Minibinder variants against a DUF1311 domain-containing protein

The target is a DUF1311 domain-containing protein from Pseudomonadota.

Target sequence: MSPIVLMLVLQASAITADDLCYSKALTQLTLNECAAVSLEAADSKLAEFVRTYEARLEPEQLALFRSSQLNWQQFRQAACKFEASGVSGGSAYPMVFAQCLASKSGSRLSELMLLAKCRDGDYACPGHSGVAPNNSFKPNPLRGSA

Starting binder sequence: QNGRPLTDDEREELGFEIDDLMARFREKVEDALASGDGDPDELRRKLAEAEEVTEAAVRALFHPDADGLSDEEIDRAGYDAKSYLRELLA

Predicted complex (target, then binder):
Amino acid sequence: MSPIVLMLVLQASAITADDLCYSKALTQLTLNECAAVSLEAADSKLAEFVRTYEARLEPEQLALFRSSQLNWQQFRQAACKFEASGVSGGSAYPMVFAQCLASKSGSRLSELMLLAKCRDGDYACPGHSGVAPNNSFKPNPLRGSA
Amino acid sequence: QNGRPLTDDEREELGFEIDDLMARFREKVEDALASGDGDPDELRRKLAEAEEVTEAAVRALFHPDADGLSDEEIDRAGYDAKSYLRELLA
């Protein structure tokens, strides 16, 4: 079996609950249903992480984070309207739009999870404790952060 | 109702919620059919009715200009479909 065919088979055999929904779907109505369920699941995972992440932020950091989340939500809505515009007015639009929104929520979750990986004493990392070392303060640059 | 029309974003969110409720009701019917609970003809008739209600409401919410409905009629269709599906799931 060629490496390309084996890779395709492995991808197919890693079926998620979403993939099971789509594999049983016989109509655009049921495809739209699958996408709505996937969107709810992706949004729930992100919302759960956001609640835990907010709990570690100082008040001023929390205000900045909430502002960033509000702007991200507005960006996600606008971006997905553009990305789904090719099927606007069609019966597949709810599916394509929901899939886009779910994908953006997954990407945001990954971004926030990476941002939340703090080493102890990294003052450049949001949500670190407020105690600065007295003897050797040195700013840590946040390379590659959003 | 004296309220303002739903925004496009609010209509889309309601549409996703209706599709999610429909998915839950479809699963409930499929589980009942598989376990032999209830009258299968009545279950299939209720499923078909829910599909028609969902399709009409979701079409109105995502394509508000397609059927010549007023804003109030569109938003009412969405809210009525949500209530109907929630009663089926109760």
């Amino acid at each position: 079996m060629s490496p390309i065919v084996l890779m395709l088979v492995l991808q197919a055999s890693a079926i998620t609950a979403d993939d099971l929904c789509y594999s049983k779907a016989l109509t655009q109505l049921t495809l739209n249903e699958c996408a709505a369920v996937s969107l709810e699941a992706a949004d729930s995972k992100l919302a759960e992480f956001v609640r835990t992440y907010e709990a570690r932020l100082e008040p001023e950091q929390l205000a900045l984070f909430r502002s960033s989340q509000l702007n991200w939500q507005q960006f996600r809505q606008a971006a997905c309207k553009f990305e789904a515009s090719g099927v606007s007015g069609g019966s597949a639009y709810p599916m394509v739009f929901a899939q886009c929104l779910a994908s953006k929520s997954g990407s945001r979750l990954s971004e926030l999870m990476l941002l939340a990986k703090c080493r102890d004493g990294d003052y450049a990392c949001p949500g670190h404790s407020g105690v600065a070392p007295n003897n050797s303060f040195k700013p840590n640059p946040l390379r590659g952060s959003a | 109702q004296n309220g303002r029309p739903l925004t496009d974003d609010e209509r889309e969110e309601l549409g996703f919620e209706i599709d999610d409720l429909m998915a839950r009701f479809r699963e409930k019917v499929e589980d009942a059919l598989a376990s032999g609970d209830g009258d299968p003809d009545e279950l299939r008739r209720k499923l078909a009715e829910a599909e028609e209600v969902t399709e009409a409401a979701v079409r109105a919410l995502f394509h508000p200009d397609a059927d010549g409905l007023s804003d109030e009629e569109i938003d009412r269709a969405g809210y009525d479909a949500k209530s109907y599906l929630r009663e089926l799931l109760a």

All structures and outcomes described here are computed predictions, and none has been measured.

Trial 1 is F62W, and its predicted affinity falls far below that of the starting design. F62, on the binder's second helix, rests against target Y93 and P94. With tryptophan there, the binder has no reliable placement on the target. The side chain is still aromatic, so the likely problem is that its larger double ring does not fit where the phenyl ring does. The starting design stays the running best.

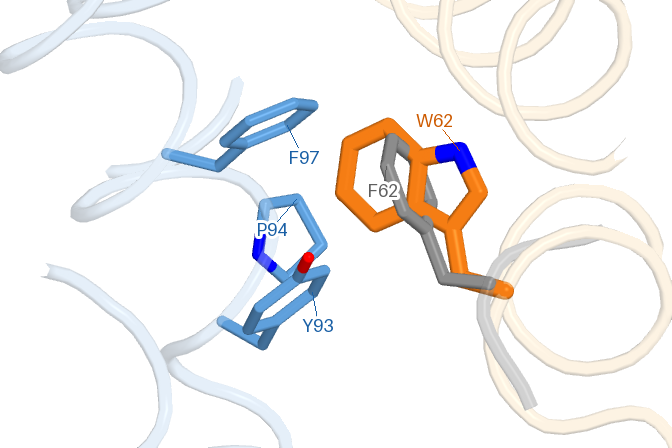
F62W overlaid on the earlier design's pose near target Y93, P94 and F97, with the old side chain gray, the new one orange and target residues blue. These views use one predicted model apiece and draw its polar contacts as dashes; the discussion ignores those that don't recur across predictions.

For the E12A variant in trial 2, binding is predicted to deteriorate sharply. E12, on the binder's first helix, forms a salt bridge with target K81 and lies against target F97. Alanine has neither the charge nor the reach of glutamate, which may explain the loss, although the variant's pose is too uncertain to show its contacts. The edit is dropped.

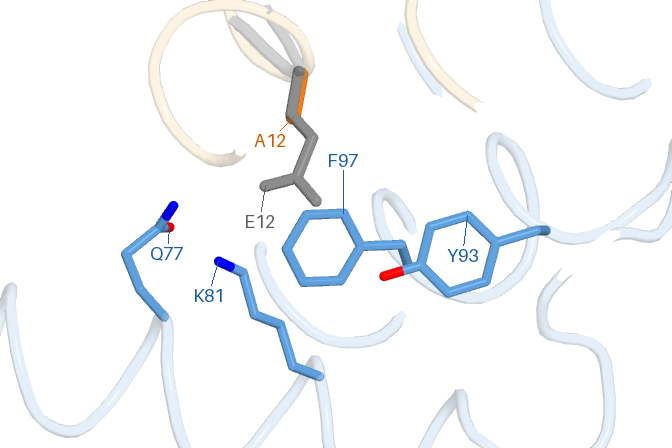
E12A overlaid on the earlier design's pose, with target Q77, K81, Y93 and F97.

In trial 3, the modelled complex with H63N is much looser than with the running best. H63 sits in a binder loop, touches target G89, G90 and Y93, and hydrogen bonds to the backbone of G90. No dependable pose emerges with asparagine. It can also form hydrogen bonds, so the length and flat ring of histidine probably matter here. H63 is kept.

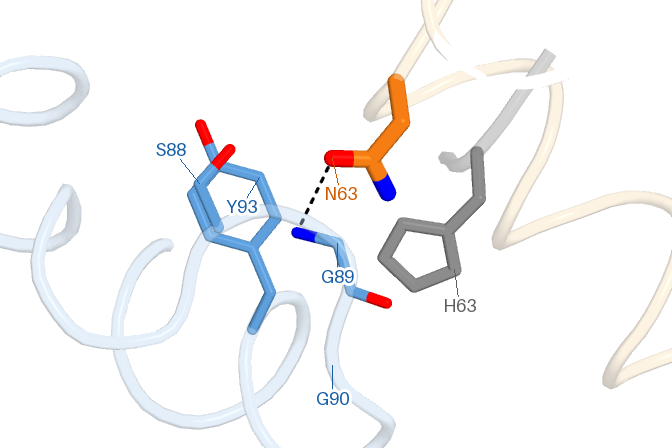
H63N beside target S88, G89, G90 and Y93.

Modelling D20A in trial 4 suggests far better binding. On the binder's first helix, aspartate and alanine alike only graze target A36, V37 and E40, but after the edit binder R24 gains a salt bridge with E40. A plausible reading is that removing a negative charge near E40 relieves repulsion and frees the arginine to pair with it. Alanine also favors a helix. The D20A variant becomes the running best.

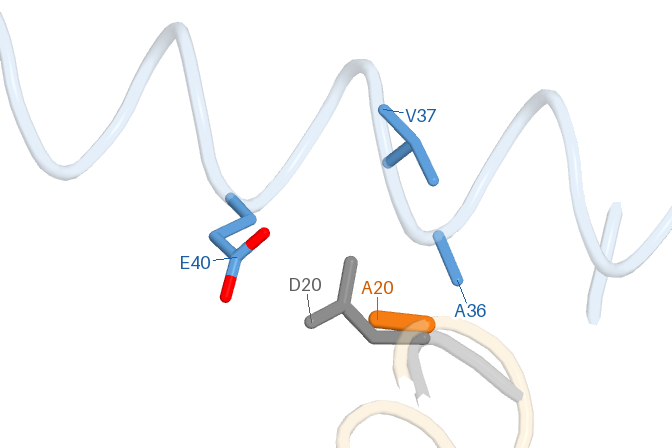
D20A beside target A36, V37 and E40.

In trial 5, the predicted grip of the V58W variant loosens greatly. V58, on the binder's second helix, makes only glancing contact with target P94, and the tryptophan variant cannot be placed with any certainty. A light contact need not mean there is room to spare, and the bulky ring may crowd this part of the target. Valine stays.

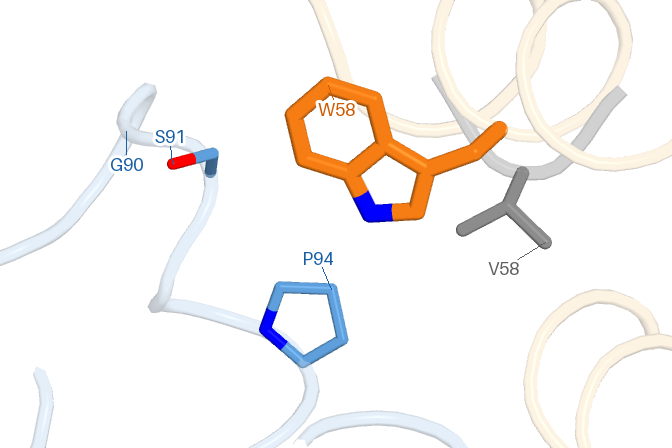
V58W beside target G90, S91 and P94.

Incorporating R24M in trial 6 is expected to reduce affinity severely. In the running best, R24 on the binder's first helix pairs with target E40. Methionine is long and flexible but uncharged, and it leaves the binding pose unresolved. This supports the idea that the salt bridge is a useful part of the interface, and R24 is retained.

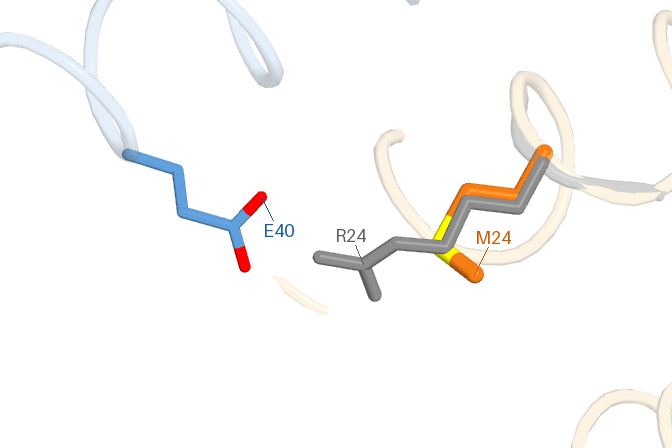
R24M overlaid on the earlier design's pose, with target E40.

Trial 7 is A23E, and predicted affinity is heavily compromised. A23, on the binder's first helix, just brushes target E33 and V37. The glutamate variant yields no trustworthy pose. Placing an acid next to target E33 and the nonpolar V37 probably brings both repulsion and a cost for shedding water. The edit is not kept.

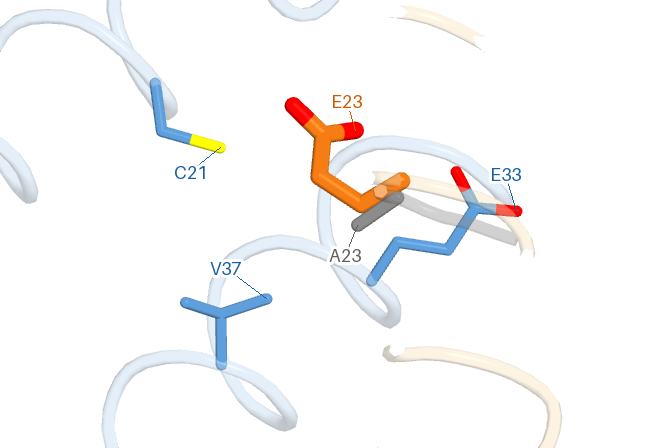
A23E beside target C21, E33 and V37.

For the F16N variant in trial 8, computed binding deteriorates by a wide margin. F16 projects from the binder's first helix into a hydrophobic patch made of target L39, P94, F97, A98 and L101. With asparagine, no clear binding arrangement is found. A small polar amide is presumably unable to fill or complement that surface, and the running best is unchanged.

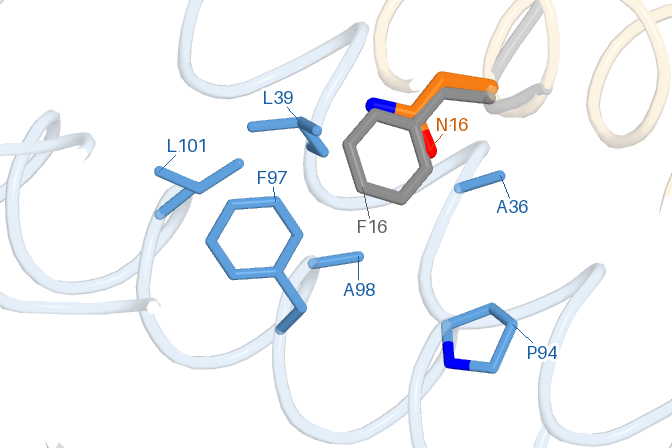
F16N overlaid on the earlier design's pose, with target A36, L39, P94, F97, A98 and L101.

In trial 9, the complex bearing F16M is predicted to be far looser than with the running best. Methionine still reaches target L39, F97, A98 and L101, but lacks the contact that phenylalanine makes with P94. Hydrophobic character alone appears insufficient. Both replacements at this position point to a need for the broad, rigid ring, and binder F16 stays.

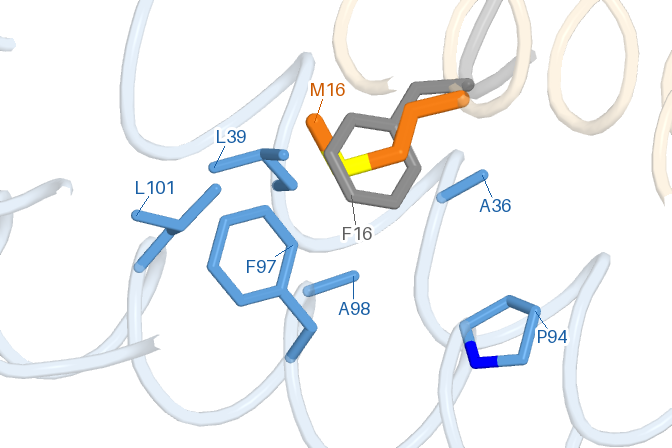
F16M among target A36, L39, P94, F97, A98 and L101.

Modelling A23T in trial 10 suggests much poorer binding. Alanine's faint contacts with target E33 and V37 give way to an undetermined pose. Threonine is neutral, so charge repulsion cannot explain every loss at this position. Its branching close to the backbone may suit the helix poorly, or set a hydroxyl awkwardly against the target. The edit is discarded.

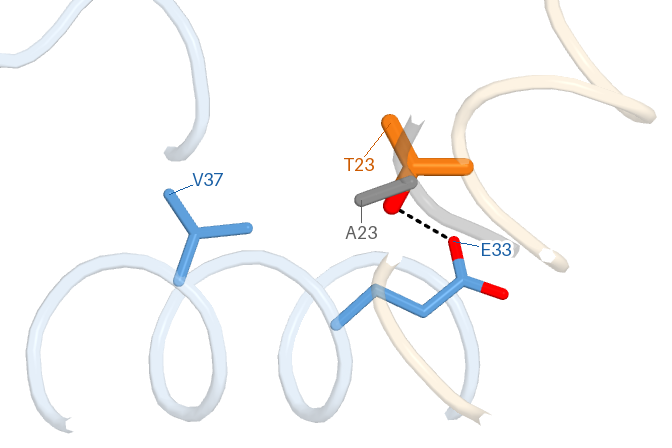
A23T beside target E33 and V37.

In trial 11, the modelled grip of the E12I variant loosens drastically. Isoleucine preserves the contact with target F97 but gives up the salt bridge to target K81, while binder D9 picks up a contact with target Q77. Taken with E12A, this implies that nonpolar contact at binder position 12 cannot substitute for the negative charge. The running best still carries only D20A.

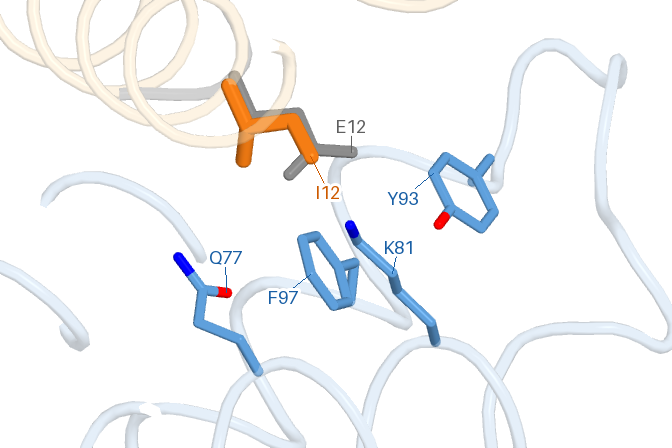
E12I beside target Q77, K81, Y93 and F97.

Incorporating A23Y in trial 12 is expected to boost affinity. Where alanine hardly reaches target E33 and V37, tyrosine lies against both and extends to target C21. The position evidently has room for a large side chain of the right kind. The ring probably offers a broad contact surface without the charge of glutamate or the early branching of threonine. D20A+A23Y becomes the running best.

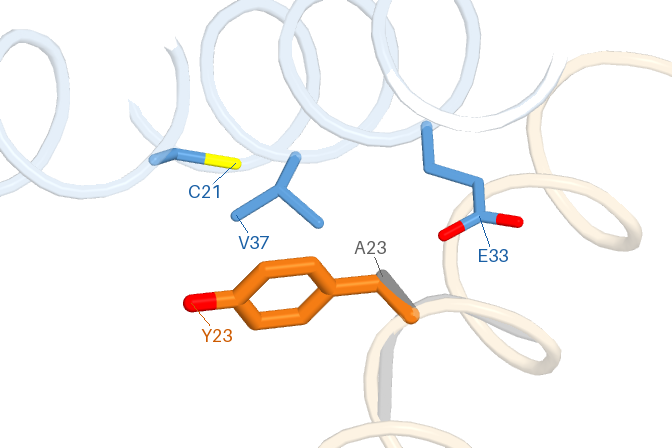
A23Y beside target C21, E33 and V37.

Trial 13 is E30L, and predicted affinity is essentially unaltered. In the running best, E30 on the binder's first helix forms a salt bridge with target K24, whereas leucine makes no lasting contact with the target. This ion pair seems to contribute little, perhaps because water competes for both charges. The edit is not carried forward.

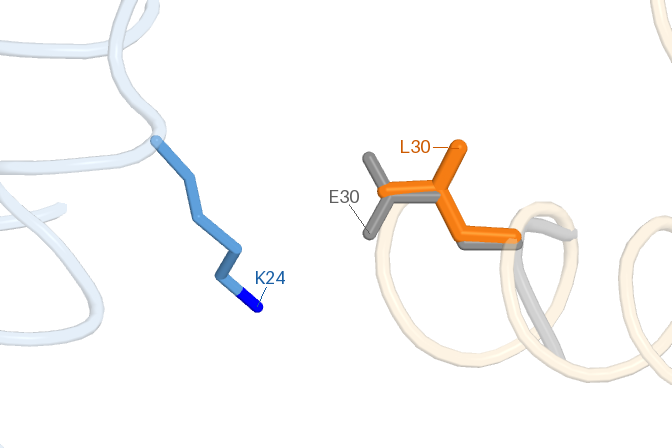
E30L beside target K24.

For the E30W variant in trial 14, binding is predicted to stay about the same. Tryptophan leans against target K24 in place of the salt bridge, and binder V58 loses the contact it has with target P94 in the running best. These changes might offset each other, but alongside E30L the simpler inference is that binder position 30 is tolerant. E30 stays.

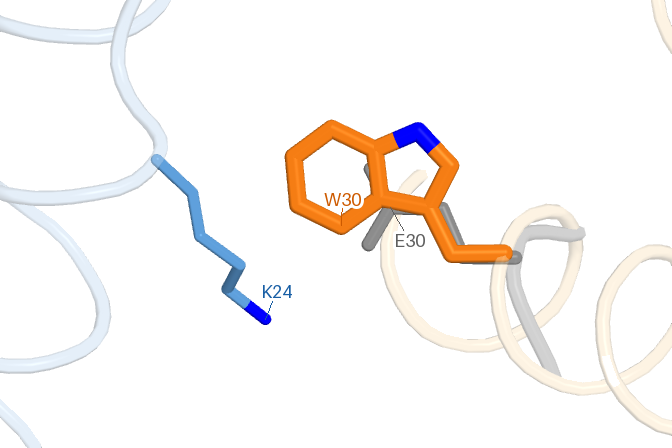
E30W beside target K24.

In trial 15, the computed complex with E51R is looser than with the running best. E51, on the binder's second helix, rests on target L29, while arginine only skims target T30. Other contacts also go: binder R26 with target T30, binder E30 with target K24, and binder V58 with target P94. The longer, oppositely charged side chain may shift how the whole binder sits. The edit is dropped.

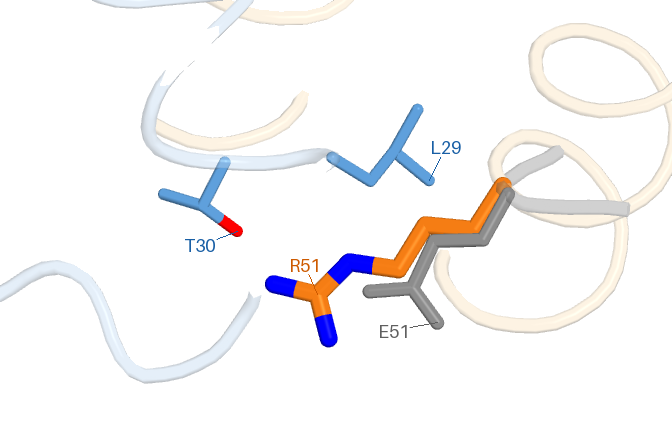
E51R beside target L29 and T30.

Modelling D19L in trial 16 suggests better binding. D19, on the binder's first helix, touches target N32, and leucine covers N32, E33 and A36. Elsewhere, binder F16 regains contact with target P94 and binder E55 meets target L29, while binder V58 loses its hold on P94. Leucine probably helps by adding nonpolar surface against the target helix and removing an acid near target E33. The edit is kept.

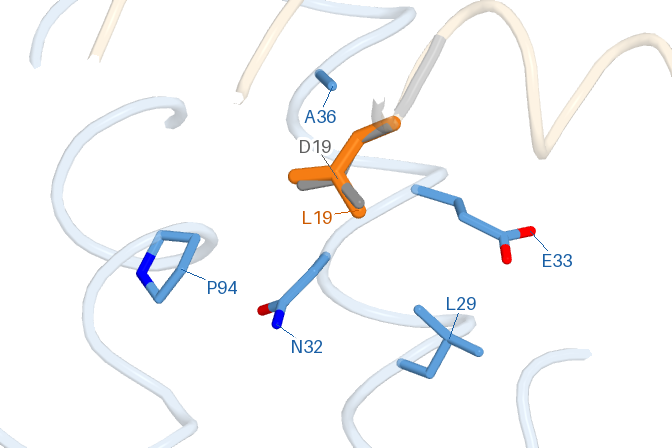
D19L with target L29, N32, E33, A36 and P94.

The best design overall is D19L+D20A+A23Y. It is predicted to bind far better than the starting design, and its interface is modelled with confidence.

Final binder sequence: QNGRPLTDDEREELGFEILALMYRFREKVEDALASGDGDPDELRRKLAEAEEVTEAAVRALFHPDADGLSDEEIDRAGYDAKSYLRELLA

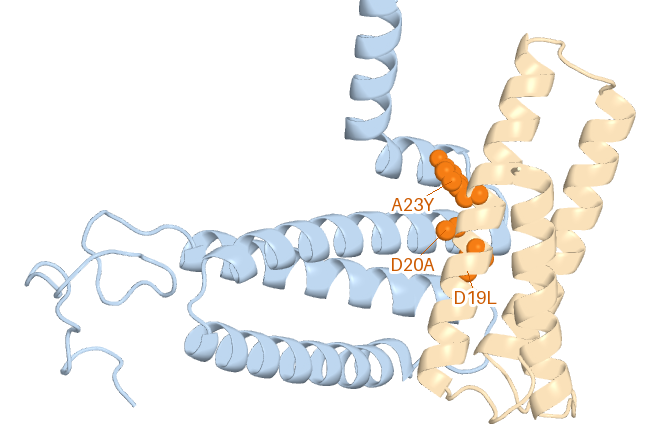
The whole final complex, with the target pale blue, the binder pale orange and the side chains of D19L+D20A+A23Y as orange spheres.

The predictions favor a binder whose first helix carries most of the interface, with uncharged side chains at its center. These are phenylalanine at 16 for the hydrophobic patch around target F97, leucine at 19 against target N32, E33 and A36, alanine at 20 near target E40, and tyrosine at 23 against target C21, E33 and V37. Matched charges flank them, with binder E12 paired to target K81 and binder R24 to target E40. Beyond that helix, the predictions favor keeping binder E51 on target L29, binder F62 on target Y93 and P94, and binder H63 at the backbone of target G90. Binder D9, R26 and E27 also form salt bridges in the final model, with target K81, E33 and K24 respectively, but no trial tests them.

Binder position 30 tolerates both replacements tried. Elsewhere on the binder, the predictions argue against acids at 19, 20 or 23, threonine at 23, removing the charge at 12 or 24, arginine at 51, giving up the ring at 16 or 63, and the bulk of tryptophan at 58 or 62.